Interviewer: What is the target?

Designer: FabG, the 3-oxoacyl-[acyl-carrier-protein] reductase of bacterial fatty acid synthesis, here from Pseudomonadota. The site combines several loops with neighbouring helices, where a 65-residue minibinder sits with two helices joined by a loop. Structures and outcomes alike are computed, not measured: each effect rests on how a prediction rates the interface.

Interviewer: The target sequence is: MERVKGRTALVTGAADGLGAAIAARLVAEGARIGIIDRSAEAIDKARQTPELRDAVFIAGDLTDGDDIARMMGAFAAKGMIFDILVNNAGGSLHTPKAFLEESDEDWERVMALNVTAAVRVSRHVLPGMIKTGFGRVINLGSKAGRYGSLFTGANYVAAKGAIQSMTLQMAQEFGPHGITCNAVCPGAILTPRVERLLSERMSPEERQKAVEAIPVRRNGRVEDVAAAVAFFAADEAGFITGQLMDVNGGQGMAS

The starting binder is: MDDDDEEELEEEREELKRIARAFKEILRELKEDDDDNDFDLMNIEFMMEYVEREEERFERRRRRR

Predicted starting complex, target first:
């Protein structure tokens, strides 16, 4: 299926994990891909995969505004003007989960990577989208930003809430320019490595019990999230904007 | 509640405890690998949250009966 044929997409934090799966899905659907990631090692590995061999990778630090400007300039020098932006870079950065143990620096780092980075990258990409009259911005939220979490820190929960709120404002502001802005909010998404570790430590009955509270009776996979991103990225999704889509198998539902 | 019902509830409780221990072991192993696995760590922690909520639902059902 080639729902984004002829489009050029930027995916942040995409040399590995969820971001790589998103990028691979968009390639499979016909897009040319730019990838930003901090890890030179992850980039080296990603270049060797068949799905991403033609992607343009730029290494850099998304928490540094000057480095973002450098990376965006490098993409422009390669003739890449982005129709699709996926703000995927993020994480809890191993900060403490207990509110009273979180430092100001923990909060600053998590907000910088999850929120400010998306703002700055979007600032570089949006003018081109306005000029062409087409754009797809997909922000990665989280179940934590929708419903809270006891197992991620308040800093991460707040950051994902902020991204989700920003999505609503951006949808209103840029809709007149033919730009949609949506968020995908994953629940628990397990990689093949984690699935293997589960199968080594749990009986089939125990694994089934662990997902019994999930309506679709399984854990999510990175491909589940990538499918939702590709849906929002398609030309035909032009009437869908300002949406916060849960991709969690029913683990949490908006009332 | 007869003895068979009480035994079934205790078996389910022990099963939830084994599942929780398995998640904790996986979390410890991922931290020891010292790879860039923040995504996996975070998602295992989300699954631990679900096991805790299952225990709360189990305790609420047990109290009602």
């Amino acid at each position: 299926m080639e729902r984004v044929k002829g489009r050029t997409a930027l995916v942040t934090g995409a040399a590995d994990g969820l971001g790589a799966a998103i990028a691979a899905r968009l390639v499979a659907e016909g897009a040319r891909i730019g990838i930003i990631d901090r890890s030179a090692e992850a980039i080296d590995k990603a270049r060797q995969t068949p799905e991403l061999r033609d992607a343009v990778f730029i290494a850099g630090d998304l928490t540094d505004g000057d480095d973002i400007a450098r990376m965006m300039g490098a993409f422009a020098a390669k003739g890449m003007i982005f129709d699709i932006l996926v703000n995927n870079a993020g994480g809890s950065l191993h900060t403490p989960k207990a509110f009273l143990e979180e430092s100001d620096e923990d909060w600053e780092r998590v907000m910088a990577l999850n929120v400010t980075a998306a703002v700055r990258v979007s600032r570089h990409v949006l003018p081109g989208m306005i000029k062409t009259g087409f754009g797809r911005v997909i922000n990665l939220g989280s179940k934590a930003g929708r419903y809270g979490s006891l197992f991620t820190g308040a800093n991460y929960v707040a950051a994902k809430g902020a991204i989700q709120s920003m999505t609503l404002q951006m949808a209103q502001e840029f809709g007149p320019h033919g730009i949609t802005c949506n968020a995908v909010c994953p629940g628990a998404i397990l990689t093949p490595r984690v699935e293997r570790l589960l199968s080594e430590r749990m009986s089939p009955e125990e694994r089934q019990k662990a997902v019994e509270a999930i309506p679709v009776r399984r854990n999510g996979r990175v491909e589940d999230v990538a499918a939702a991103v590709a849906f929002f990225a398609a030309d035909e999704a032009g009437f869908i904007t300002g949406q916060l889509m849960d991709v969690n198998g029913g683990q949490g539902m908006a009332s | 509640m007869d003895d068979d019902d009480e035994e079934e509830l205790e078996e389910e409780r022990e099963e939830l405890k084994r599942i929780a221990r398995a998640f904790k072991e996986i979390l410890r192993e991922l931290k020891e690998d010292d790879d860039d696995n923040d995504f996996d760590l975070m998602n295992i922690e989300f699954m631990m949250e679900y096991v805790e909520r299952e225990e709360e639902r189990f305790e609420r059902r047990r109290r009602r009966r």

What does M42E+N43Y+F46W do to this binder?

Designer: In helix 2, M42 touches target T152 and Y156, N43 meets A188 and I189, and F46 rests on A144, T152 and A188. The variant outperforms the start in silico and becomes the running best. E42 hydrogen-bonds to target S142 and Y156. Y43 reaches L190, V194 and L198 and hydrogen-bonds to N219, while W46 extends to K143, Y147 and Q251. The larger rings probably fill the site better, though no substitution is isolated.

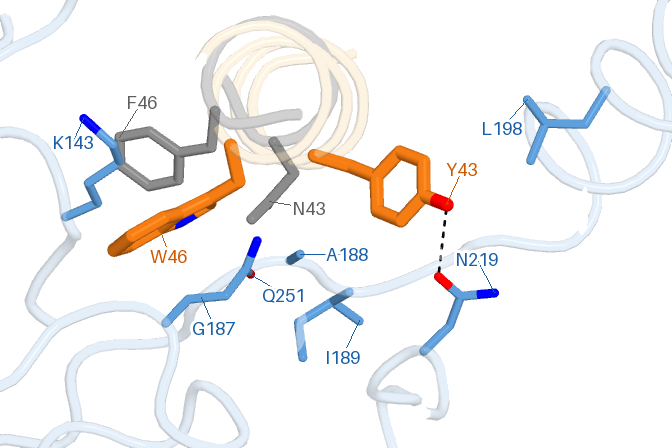
F46W and N43Y near target K143, A188, L198 and Q251, with old side chains gray, new ones orange and target residues blue. Only one of the repeated predictions is pictured each time, with dashes for its possible hydrogen bonds; the text follows the consensus of the predictions, so the two can differ.

Interviewer: And I19D+D33F+M47D?

Designer: I19 lies against target M202, E206 and K209, D33 pairs with R193, and M47 covers A210, A213 and I214. Computed binding goes down sharply, so the running best stays. No reliable pose emerges. Putting carboxylates into nonpolar packing while removing a salt bridge is a plausible cause.

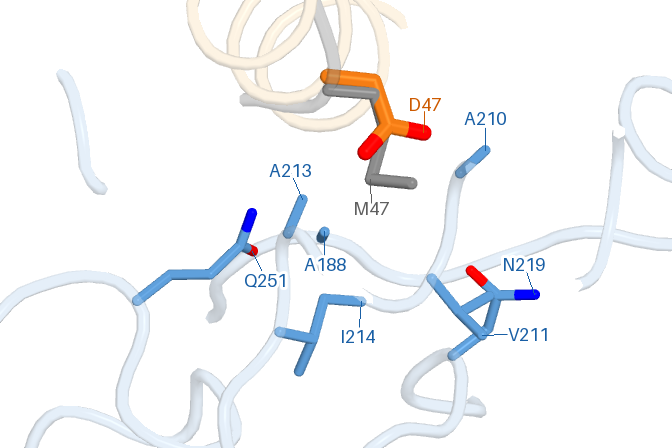
M47D, overlaid on the earlier pose, near target A210, A213 and I214.

Interviewer: What about E15M+K31L+D36E?

Designer: E15 grazes target E206 and K209, K31 has no stable partner, and D36 makes a backbone hydrogen bond to R193. This is a better predicted binder, and it is carried forward. M15 packs along target E205, E206 and K209, perhaps helped by shedding a negative charge beside glutamates. The longer E36 adds a salt bridge to target R38, while L31 stays unengaged.

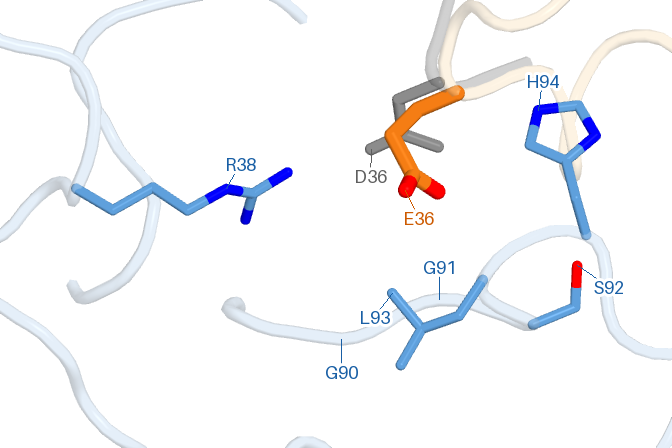
D36E near target R38, S92 and H94.

Interviewer: How does R18Q+L41F+E49L fare?

Designer: R18 forms a salt bridge with target E206, L41 touches F151, and E49 touches L150. The variant underperforms in silico and is dropped. F41 and L49 keep the same partners, but Q18 only brushes target E206, and binder E36 loses its bond to R193. The missing charge pair may explain the decline.

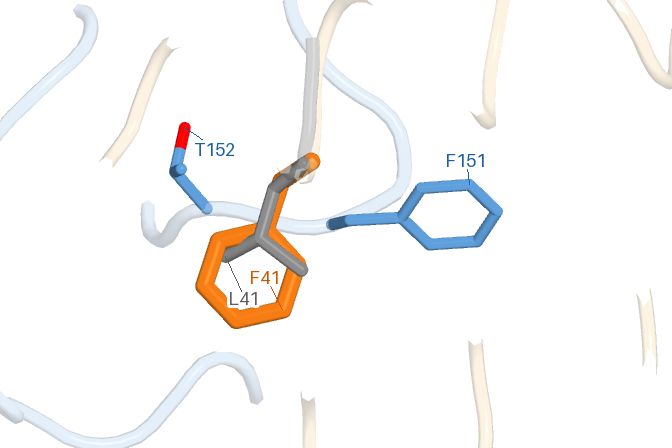
L41F beside target F151 and T152.

Interviewer: What happens with I19M+D38P?

Designer: I19 sits on target M202, E206 and K209, while D38 touches G91 and hydrogen-bonds to S92. Computed binding goes up, making this the running best. M19 additionally reaches target A210, and P38 gives up the hydrogen bonds but adds packing on Y156. Proline often suits the start of a helix, so it may also steady helix 2.

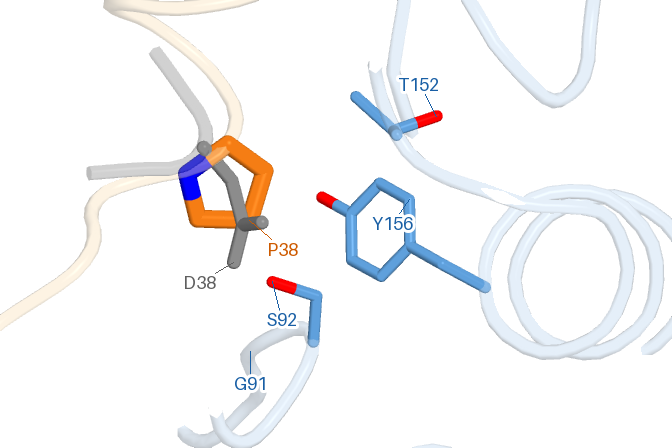
D38P near target G91, S92 and Y156.

Interviewer: And F39M+F58V?

Designer: F39 contacts target L18 and P186, and F58 has no lasting contact. The pair outperforms the running best in silico and replaces it. M39 keeps target L18 and trades P186 for I189, while V58 stays off the interface. A flexible chain may fit this nonpolar patch better than a ring, although an indirect contribution from V58 is possible.

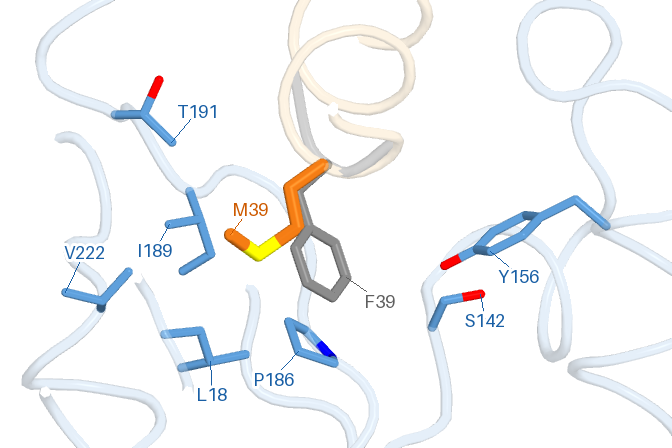
F39M near target L18, P186 and I189.

Interviewer: What of F23A+R28K+Y50F?

Designer: F23 rests on target L198 and M202, Y50 on E212 and A213, and R28 on nothing consistently. Computed binding holds about level, so the running best stands. A23 hardly reaches target M202, and F50 shifts toward K209 and A210. New contacts from binder E12, L16 and A22 may offset the lost ring.

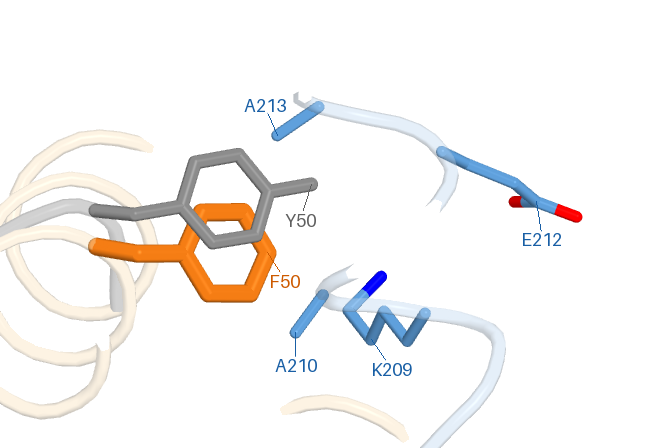
Y50F near target K209, A210, E212 and A213.

Interviewer: How about E32D+M48S?

Designer: E32 skims target H94, and M48 leans on F151. The variant performs similarly in silico and is not kept. D32 still skims target H94, while S48 nearly loses F151, suggesting that this methionine contributes little.

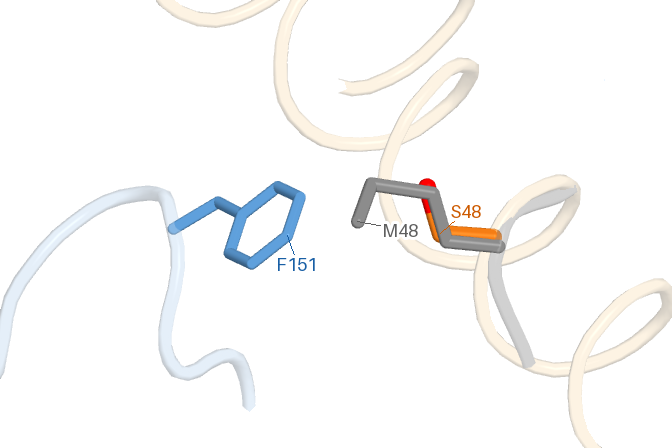
M48S beside target F151.

Interviewer: What comes of L27G+L30H?

Designer: L27 touches target F151, and L30 spans R193, V194 and L197. The result is a poorer predicted binder, so both leucines stay. G27 scarcely meets target F151, and H30 hydrogen-bonds to R193 but leaves V194 and L197. Lost hydrophobic packing is a likely cost, and glycine may also loosen helix 1.

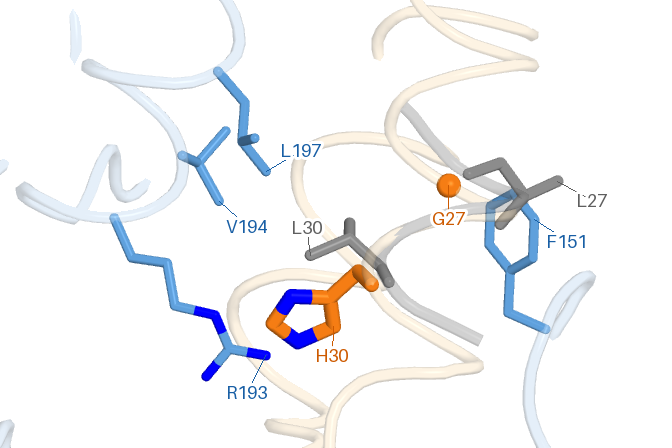
L30H and L27G near target F151, R193, V194 and L197.

Interviewer: And D3E+D34E+E55R?

Designer: Of these, only D34 approaches the target, grazing H94. Predicted binding barely moves, and the running best remains. E34 makes the same glancing contact and the others make no stable one, which probably explains it.

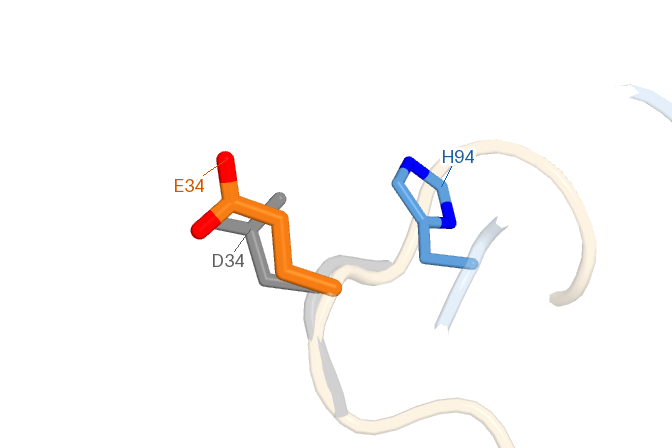
D34E beside target H94.

Interviewer: What does M48S+Y50F+R61E do?

Designer: M48 meets target F151, Y50 meets E212 and A213, and R61 has no regular partner. The variant roughly ties in silico and is set aside. S48 again withdraws from target F151, F50 keeps both partners, and E61 stays free. The tyrosine hydroxyl appears dispensable.

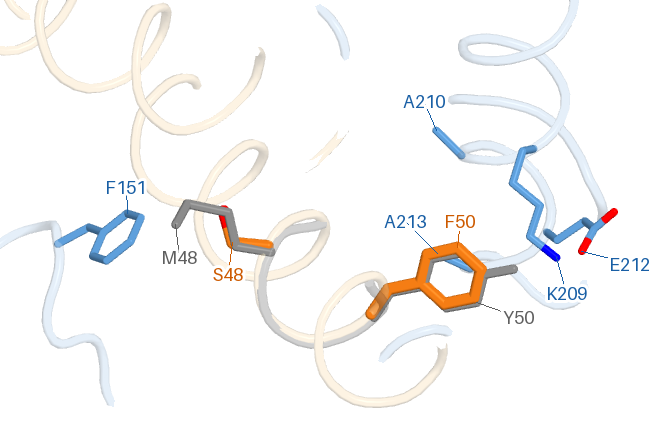
Y50F and M48S near target F151, E212 and A213.

Interviewer: How does E25Q+I26W compare?

Designer: E25 pairs with target R201, and I26 nestles against L197, L198 and R201. Computed binding goes down, leaving the running best in place. Q25 loses the salt bridge. W26 adds target M202, but binder A22, F23 and L30 lose contacts with that same helix, so the bulky ring may be wedging its neighbours away.

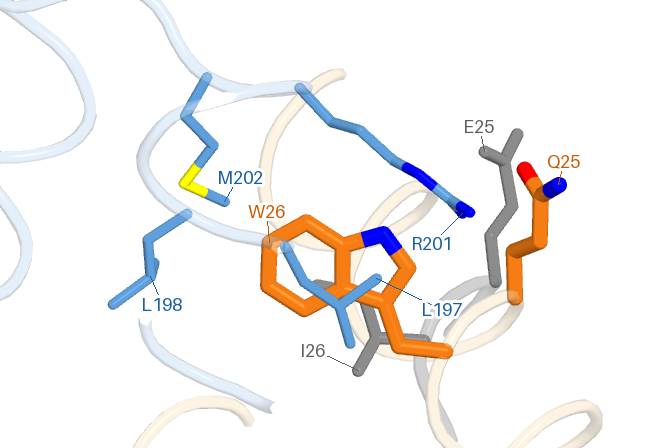
I26W and E25Q near target L197, L198, R201 and M202.

Interviewer: And E6I+R21K+Y50F?

Designer: Only Y50 has steady partners, target E212 and A213. This is a comparable predicted binder and is not adopted. F50 adds target K209 to no evident benefit, while I6 and K21 remain outside the interface.

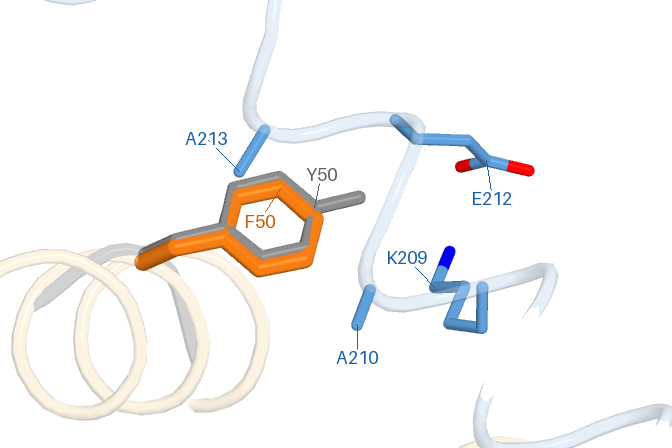
Y50F beside target K209, E212 and A213.

Interviewer: What about D4E+A20R+R65A?

Designer: None of these residues holds a contact with the target. Computed binding is essentially unchanged, as is the running best. The replacements make no lasting contact either, so their chemistry presumably matters little here.

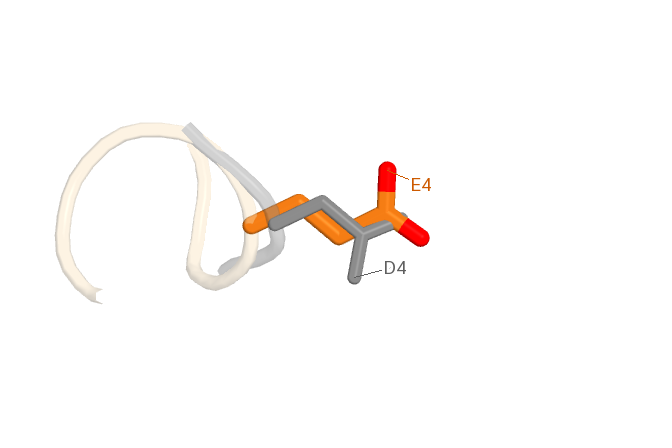
D4E, with no target residue close enough to draw.

Interviewer: What happens with E25D+L27M?

Designer: E25 bridges to target R201, and L27 lies on F151. The variant about matches the running best in silico without replacing it. M27 preserves the packing, while the shorter D25 loses the bridge. That bridge thus looks expendable, pointing toward tryptophan as the trouble in E25Q+I26W.

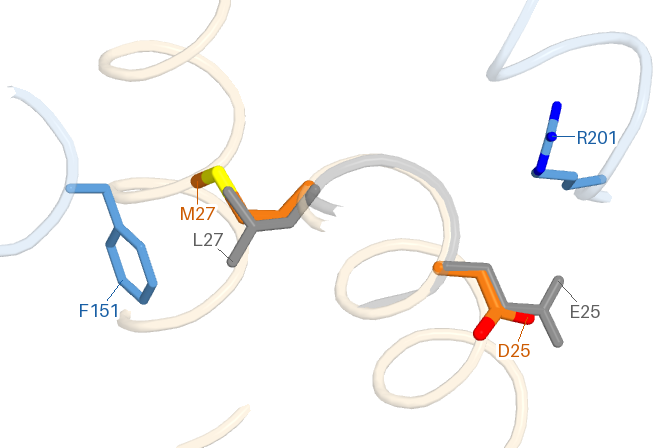
L27M and E25D near target F151 and R201.

Interviewer: And D34E+E42L?

Designer: D34 brushes target H94, and E42 now packs against K143 and T152. Predicted binding stays much the same, so neither substitution is kept. E34 and L42 retain those partners, suggesting that position 42 does not need a charge.

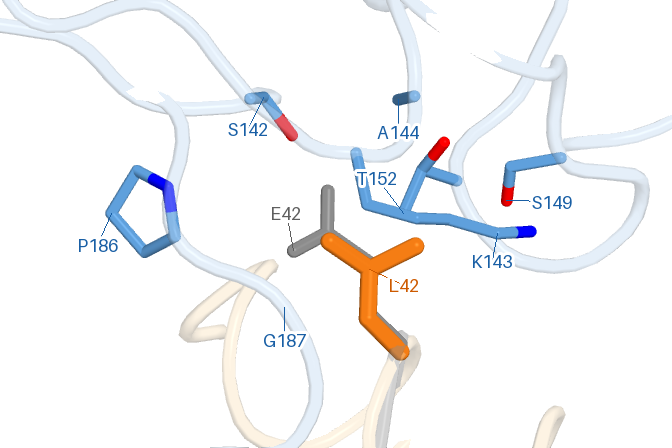
E42L near target S142, K143 and T152.

Interviewer: How does F23A+E32D+R64A fare?

Designer: F23 covers target L198 and M202, E32 grazes H94, and R64 has no steady partner. It comes out about even in silico, and the running best holds. D32 and A64 change little. A23 gives up most of its packing, while binder E12, L16 and A22 again gain contacts that may compensate.

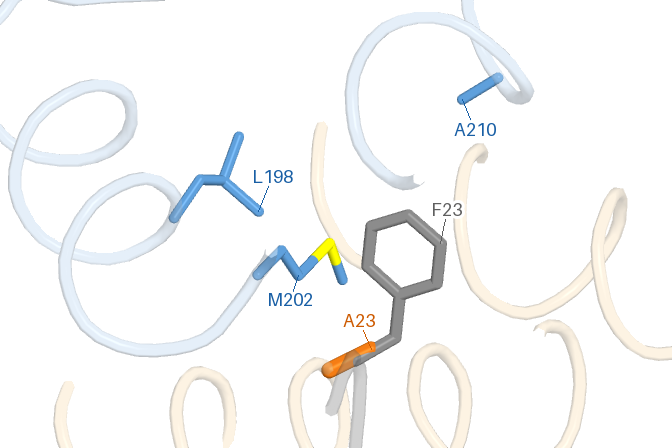
F23A near target L198, M202 and A210.

Interviewer: And E32D+D34E+Y50F?

Designer: E32 and D34 lightly touch target H94, and Y50 rests on E212 and A213. Computed binding shows no clear change, and the variant is not retained. D32 stays marginal, E34 settles onto target H94, and F50 adds K209. These extra contacts apparently count for little.

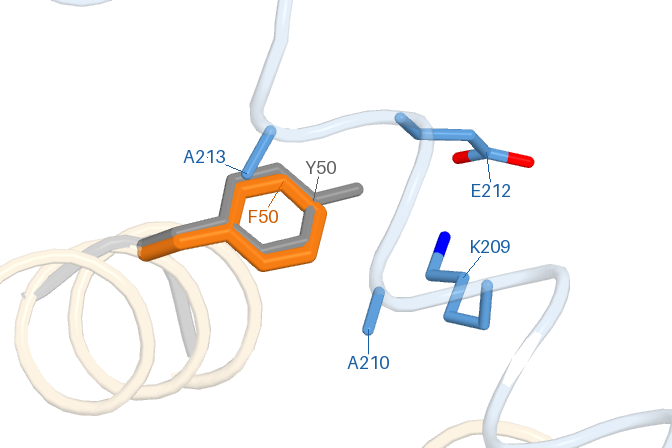
Y50F near target K209, E212 and A213.

Interviewer: Which design is best overall?

Designer: The one carrying E15M+I19M+K31L+D36E+D38P+F39M+M42E+N43Y+F46W+F58V. It is a far better predicted binder than the start, with a confidently modelled interface.

Its sequence is: MDDDDEEELEEEREMLKRMARAFKEILRELLEDDDENPMDLEYIEWMMEYVEREEERVERRRRRR

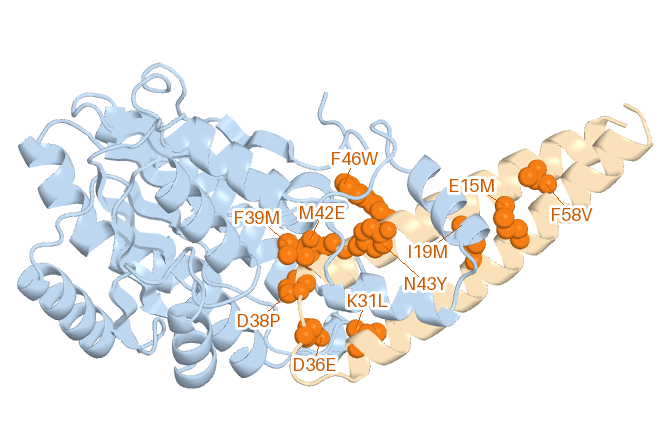
The final complex, with the target pale blue, the binder pale orange and side chains that differ from the start as orange spheres.

Interviewer: What does this target want from a binder?

Designer: Since substitutions came in groups, individual roles are inferred. On binder helix 2, the predictions favor large aromatics: Y43 against target A188 to L190 and N219, and W46 against K143, Y147 and Q251. They also favor proline at 38, a flexible hydrophobe at 39 by target L18 and I189, and a nonpolar residue at 47 over A210, A213 and I214.

On helix 1, they favor methionines at 15 and 19 along target E206 and K209, aliphatic chains at 26 and 30 against L197, and a hydrophobe at 27 on F151. Binder R18 opposite target E206, D33 opposite R193, and E36 near H94 and K97 supply polar contacts worth keeping.

Binder positions 23, 25, 32, 34, 42, 48 and 50 tolerate the replacements tried. The predictions argue against acids at 19 and 47, a bulky ring at 26, and giving up the nonpolar packing at 27 and 30.